Editing a minibinder against a Streptomyces DUF11 domain-containing protein

Target sequence: MVLTRRARLLVSVAMATAATVSSVMWGAGKATGAVPAPVPVSAPVPVAAVAAMPVPAYRSVAPEADVSHHGHVSLWGEELGVWLLSENRGPSDVMRSTVRLRFSVALTGRQEMPSACLQADARTVLCRTGPLRAGGAAGRQFALELQLVGRPNEVVVRIDTAWNGGVTDRNPQNDRHEVLAPATGDEYVF

Starting binder sequence: QEYFFTIEEMANIVYGLMSPEGYRIKDFEQKSKRHFRYILLPTSVSLDARPDDVVDRVAYITLETKQRPDGIIEIDYELEENVN

The target is a DUF11 domain-containing protein from Streptomyces, or possibly one domain of it, and the binder has 84 residues. The binder's fourth strand pairs with the target's N-terminal strand, from M1 to V11, while its helix lies against target T20, W26 and L118. Its first strand and a long loop cover a sheet bearing target L126, W163 and several arginines.

All structures and binding outcomes here are computed predictions, not measurements. Each round edits the baseline, meaning the best design so far.

Round 1 makes L17K in the binder's helix, where leucine only grazes target P38. The predicted binding call is a loss. The variant cannot be placed reliably on the target, so contacts offer no explanation, though a charge may be unwelcome at this hydrophobic position.

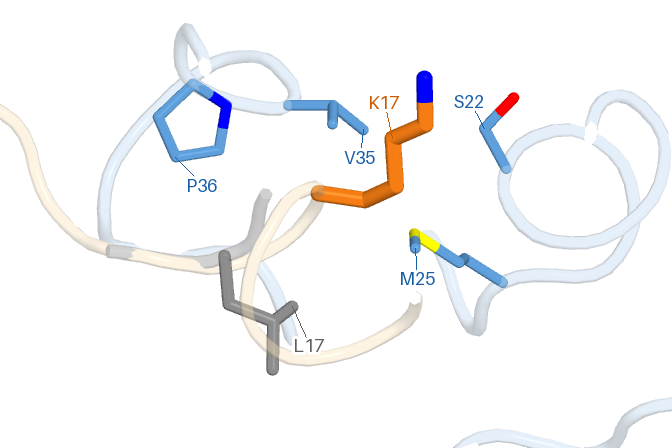
L17K near target S22, M25, V35 and P36, with the old side chain in gray, the new one in orange and target residues in blue. Dashes in these pictures mark polar contacts in a single prediction; the description keeps to bonds found in a majority of the models.

Round 2 makes E29R in the first strand, where glutamate forms a salt bridge with target R96. The modelled interface is likely about as good as the baseline's. The pose shifts, and arginine sits near the like-charged R96 while resting on target W163. That packing may offset the lost bridge.

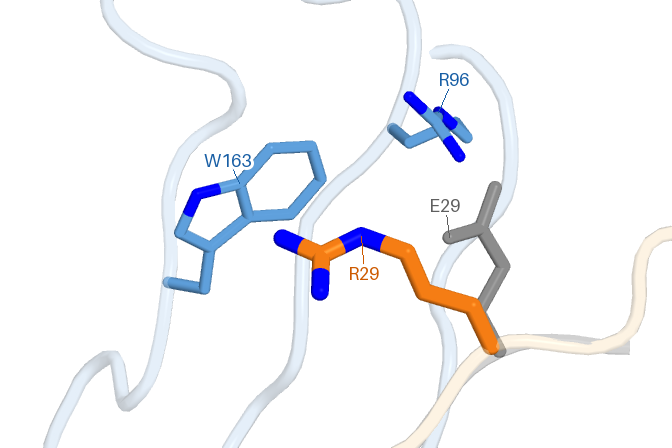
E29R with target R96 and W163.

Round 3 makes N12Y in the helix, where asparagine hydrogen-bonds to target S23 and touches target W26. With tyrosine installed, the design is expected to be a roughly equivalent binder. Its pose is uncertain, but the tie suggests that asparagine is not essential here.

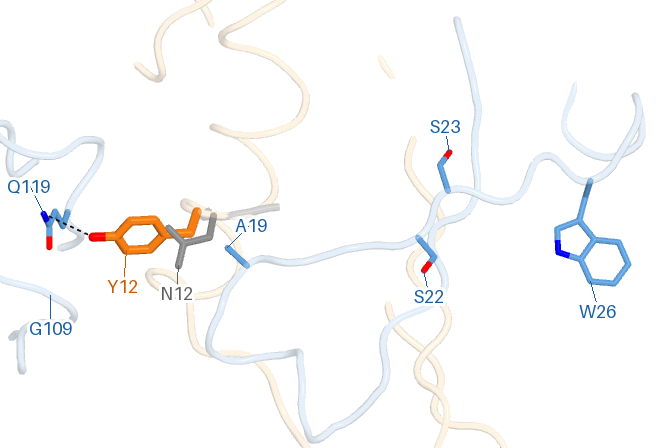
N12Y among target residues including A19, S23 and W26.

Round 4 combines E29W, V55R and I75L. Binder E29 pairs with target R96, loop residue V55 rests on target W163, and I75 in the fourth strand touches target L9 and V11. The predicted call is no real change. No dependable pose emerges, and the edits could be individually harmless or could cancel out.

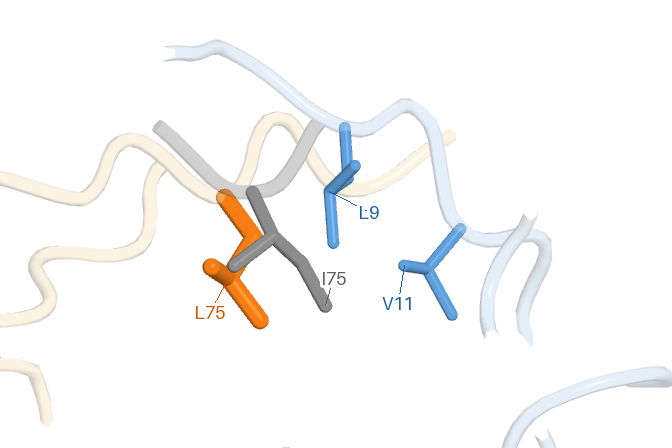
I75L with target L9 and V11.

Round 5 makes R50E in the long loop, where arginine lies against target P172. The computed interface is likely on a par with the baseline's. Glutamate finds no lasting partner, and binder E9 loses touch with target T20, so these contacts appear to contribute little.

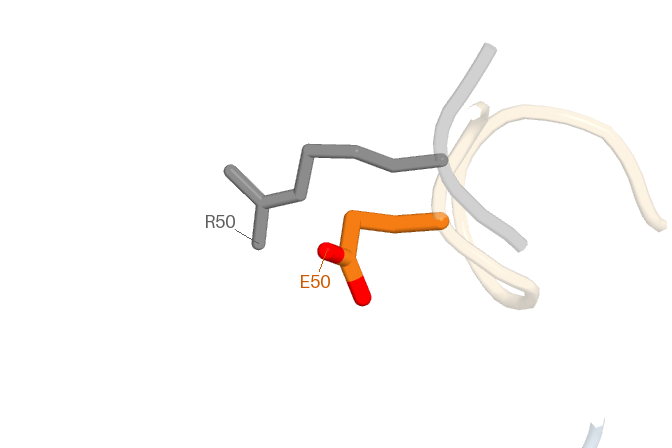
R50E, with no target residue near enough to draw.

Round 6 makes L47Y in the same loop, where the backbone hydrogen-bonds to target R100. With this edit, the design is predicted to bind about equally well. The backbone bond persists, as it needs no particular side chain, and the ring adds packing on R100 without evident benefit.

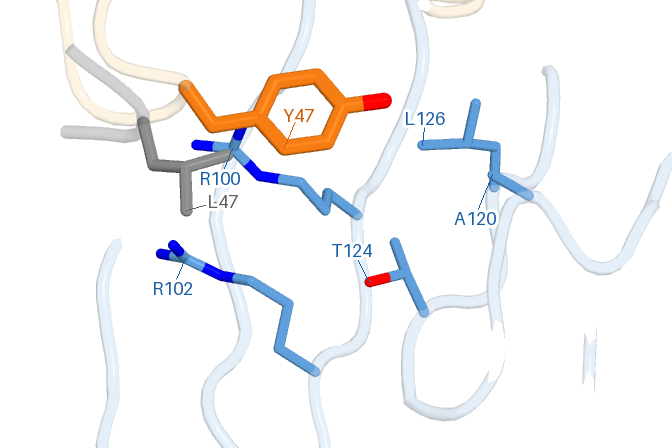
L47Y with target residues including R100, R102 and L126.

Round 7 combines D27E, E29V and D76I. Binder D27 hydrogen-bonds to target T98 and touches target W163, while binder E29 and D76 form salt bridges with target R96 and R8, respectively. The prediction is a loss, with no trustworthy pose. Removing two acids that face arginines is a plausible cause, but no single edit can be blamed.

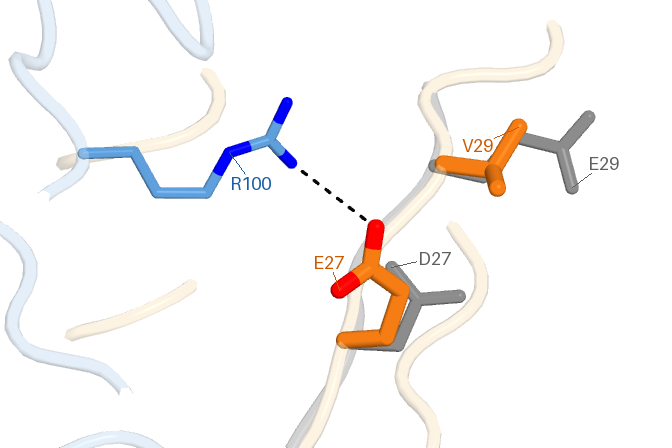
D27E and E29V with target R100.

Round 8 combines F28V, P51L and D76W. Binder F28 nestles among target A116, C117, L118, L126 and R128, binder P51 touches target T161 and W163, and binder D76 pairs with target R8. The modelled interface is likely worse than the baseline's, and the new contacts are unresolved. Valine may be too small to replace the aromatic ring, although either of the other edits could be responsible.

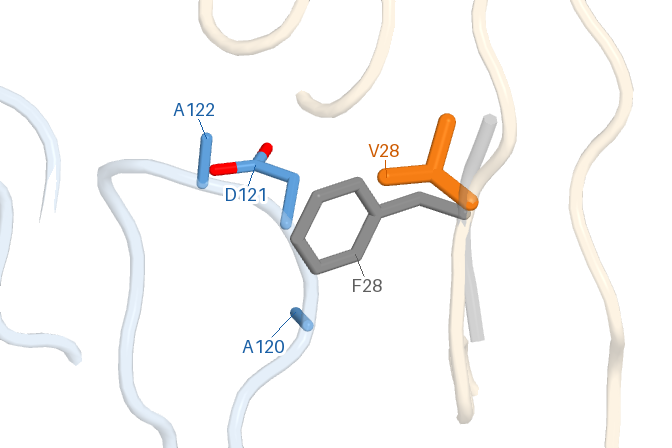
F28V with target A120, D121 and A122.

Round 9 makes D27P, replacing the first-strand aspartate that contacts target T98 and W163. With proline installed, predicted binding is about the same. Proline holds no steady contact, and the pose shifts, moving binder F5 from target A16 to V11. The interface seems able to rearrange around this position.

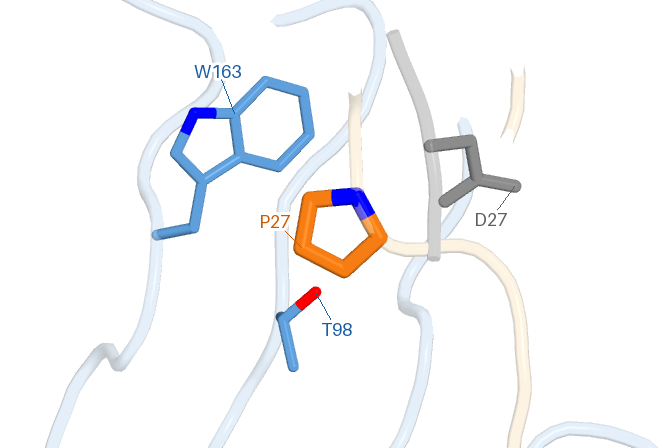
D27P with target T98 and W163.

Round 10 makes I75K, where isoleucine pairs its backbone with target L9 and lays its side chain against target L9 and V11. The predicted call is a loss. The pose is unreliable, but a charged amine probably suits these nonpolar neighbours poorly. That fits round 4, where a variant carrying leucine here holds level.

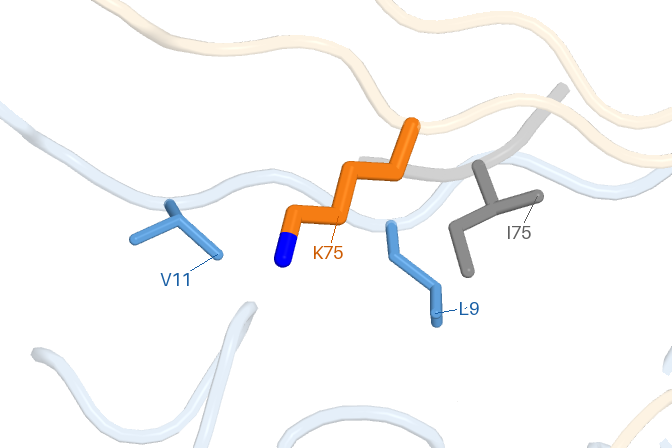
I75K with target L9 and V11.

Round 11 makes Y38F in the second strand, where tyrosine has no consistent contact with the target. The computed interface is likely far better than the baseline's, and this variant becomes the new baseline. Phenylalanine makes no steady contact either. Elsewhere, binder R50 gains a salt bridge with target D175, and binder E9 loses its hydrogen bond to target T20. These changes hardly explain so large a gain. Removing the hydroxyl may help the binder's own packing.

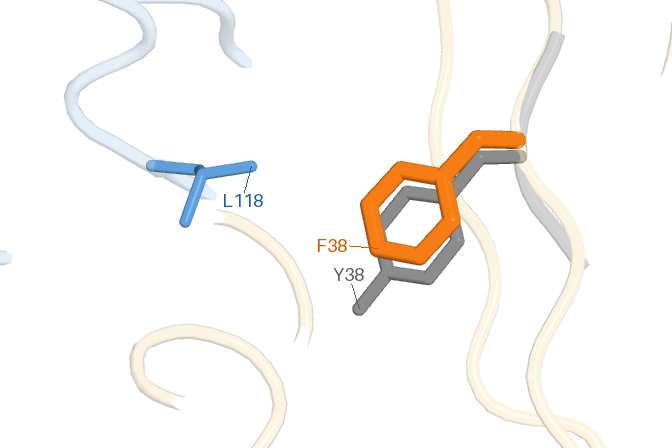
Y38F with target L118.

Round 12 makes Y77R in the fourth strand, where tyrosine lies against target A7 and shares a backbone hydrogen bond with it. With arginine installed, the design is expected to be a far inferior binder. No reliable pose is found. As at position 75, a charge may disrupt the nonpolar packing beside the paired strands.

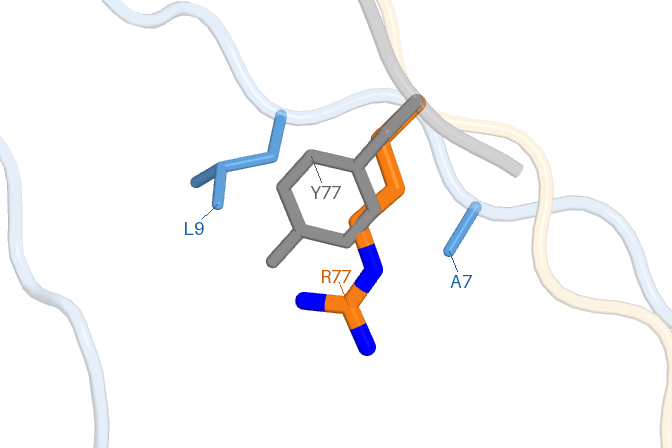
Y77R with target A7 and L9.

Round 13 makes V55E, replacing the loop valine that rests on target W163. The predicted call is a large loss. Glutamate scarcely reaches the tryptophan, the pose shifts, and contacts disappear between binder D27 and target R96 and between binder F28 and target C117. Since arginine here is tolerated alongside other edits in round 4, the trouble may lie with a short, acidic side chain beside the ring more than with charge in general.

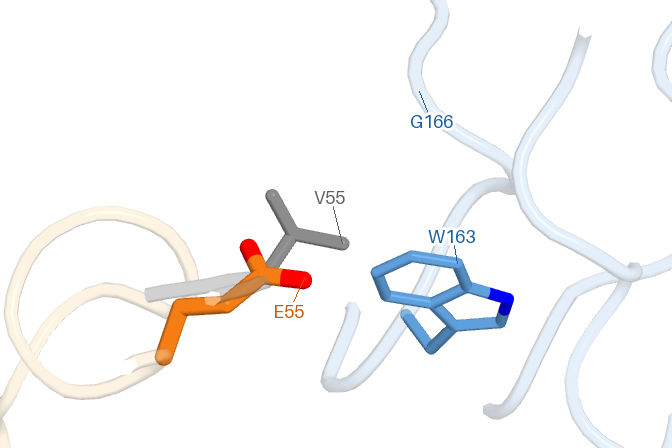
V55E with target W163 and G166.

Round 14 makes E8Q in the helix, where glutamate touches target L118. The modelled interface is likely far better than the baseline's, so E8Q is carried forward with Y38F. Glutamine keeps the L118 contact, packs against target Q119 and hydrogen-bonds to its backbone. An amide can donate a hydrogen bond where a carboxylate cannot, and it is easier to bury beside leucine. Either property could account for the gain.

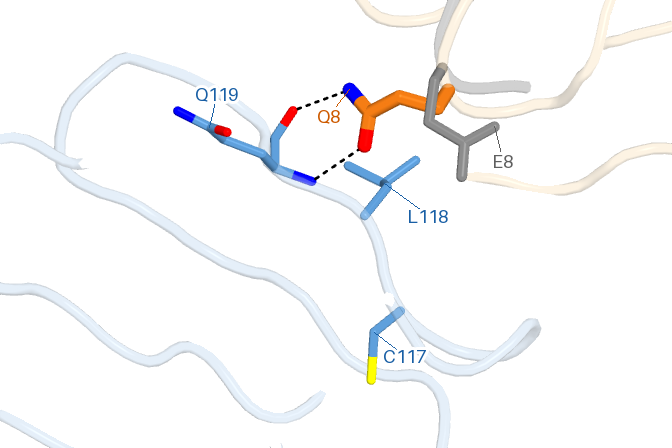
E8Q with target C117, L118 and Q119.

Round 15 combines K26I, L47P and R50E. Binder K26, in the first strand, touches target A162 and W163, and the backbone of binder L47 bonds to target R100. Binder R50 contacts target P172 and D175 but sits near the like-charged target R176. With these edits, the design is predicted to be a superior binder, and all three join the baseline.

Isoleucine keeps the lysine's packing partners without its charge, and proline keeps the backbone bond while perhaps stiffening the loop. Glutamate now bridges to target R176 but lies near the acidic D175. R50E alone is neutral on the earlier baseline of round 5, and the credit here cannot be assigned to one edit.

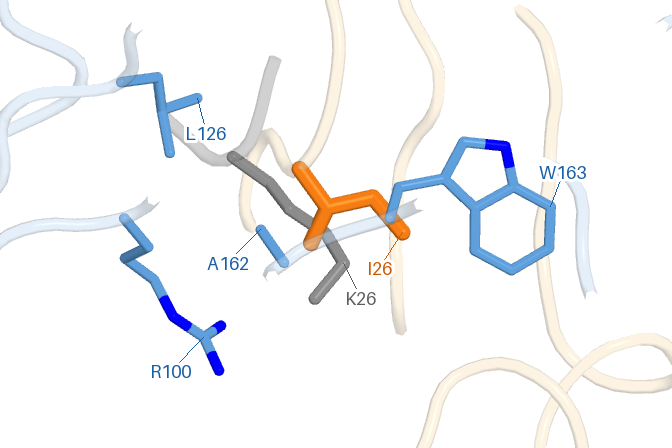
K26I with target R100, L126, A162 and W163.

Round 16 makes D56G at a loop position with no lasting target contact. The predicted call is no appreciable change, so aspartate stays. Glycine also finds no partner, and small gains and losses nearby seem to balance, with binder D52 moving its hydrogen bond from target T168 to the backbone of target D169.

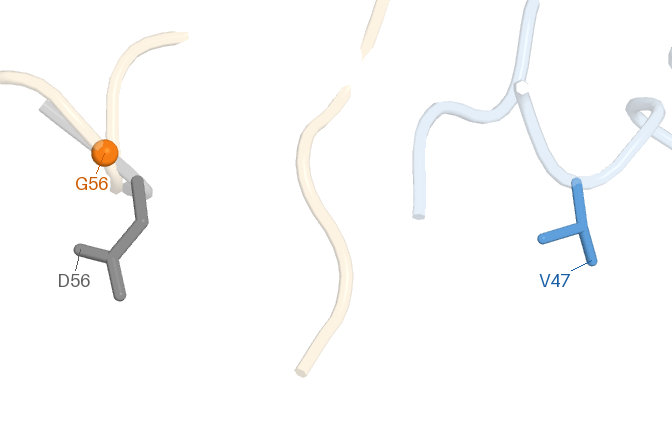
D56G with target V47.

Round 17 makes G71A in the fourth strand, where glycine only brushes target V13. The computed interface is likely equal to the baseline's, and the edit is not kept. Alanine touches V13 and forms a backbone hydrogen bond with it, showing that an added contact need not improve a prediction.

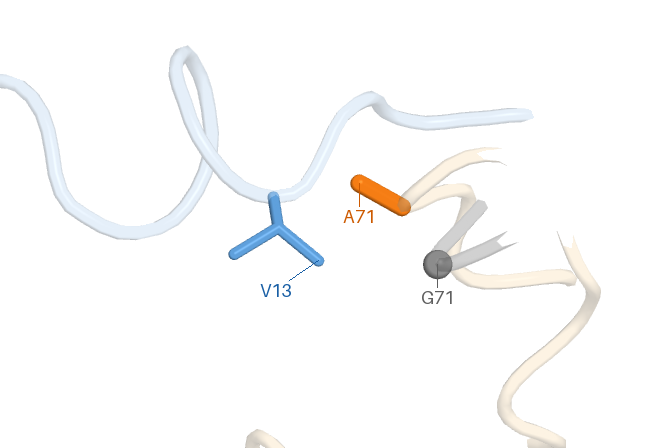
G71A with target V13.

The best design overall carries E8Q, K26I, Y38F, L47P and R50E. It is predicted to bind far better than the starting design, and its interface is modelled with confidence.

Final binder sequence: QEYFFTIQEMANIVYGLMSPEGYRIIDFEQKSKRHFRFILLPTSVSPDAEPDDVVDRVAYITLETKQRPDGIIEIDYELEENVN

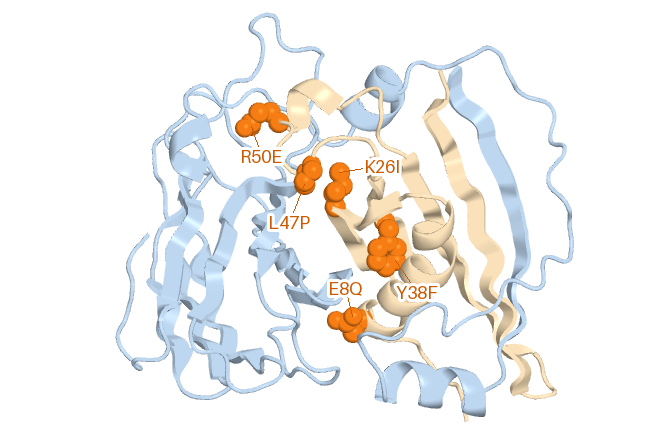
The whole final complex, with the target in pale blue, the binder in pale orange and the side chains that differ from the start as orange spheres.

For this target, the predictions favor a binder strand that pairs with target M1 to V11, with an aliphatic side chain at binder position 75 and tyrosine retained at 77. Binder acids E74, D76, E78 and E81 face that strand's arginines, though none is tested alone. On the target's sheet, the favored design keeps aromatic F28 against target L118 and L126, and surrounds target W163 with nonpolar I26, I39, P51, V55 and V58.

The clearest predicted gains come from a neutral amide at binder position 8, beside target L118 and Q119, and from phenylalanine at 38, which seems to act indirectly. Binder I26, P47 and E50 are favored as a set, while positions 12, 27, 29, 56 and 71 accept the single edits tried without benefit. The predictions argue against lysine at 17 or 75, and most strongly against arginine at 77 or glutamate at 55, each of which puts a charge in place of a largely hydrophobic side chain.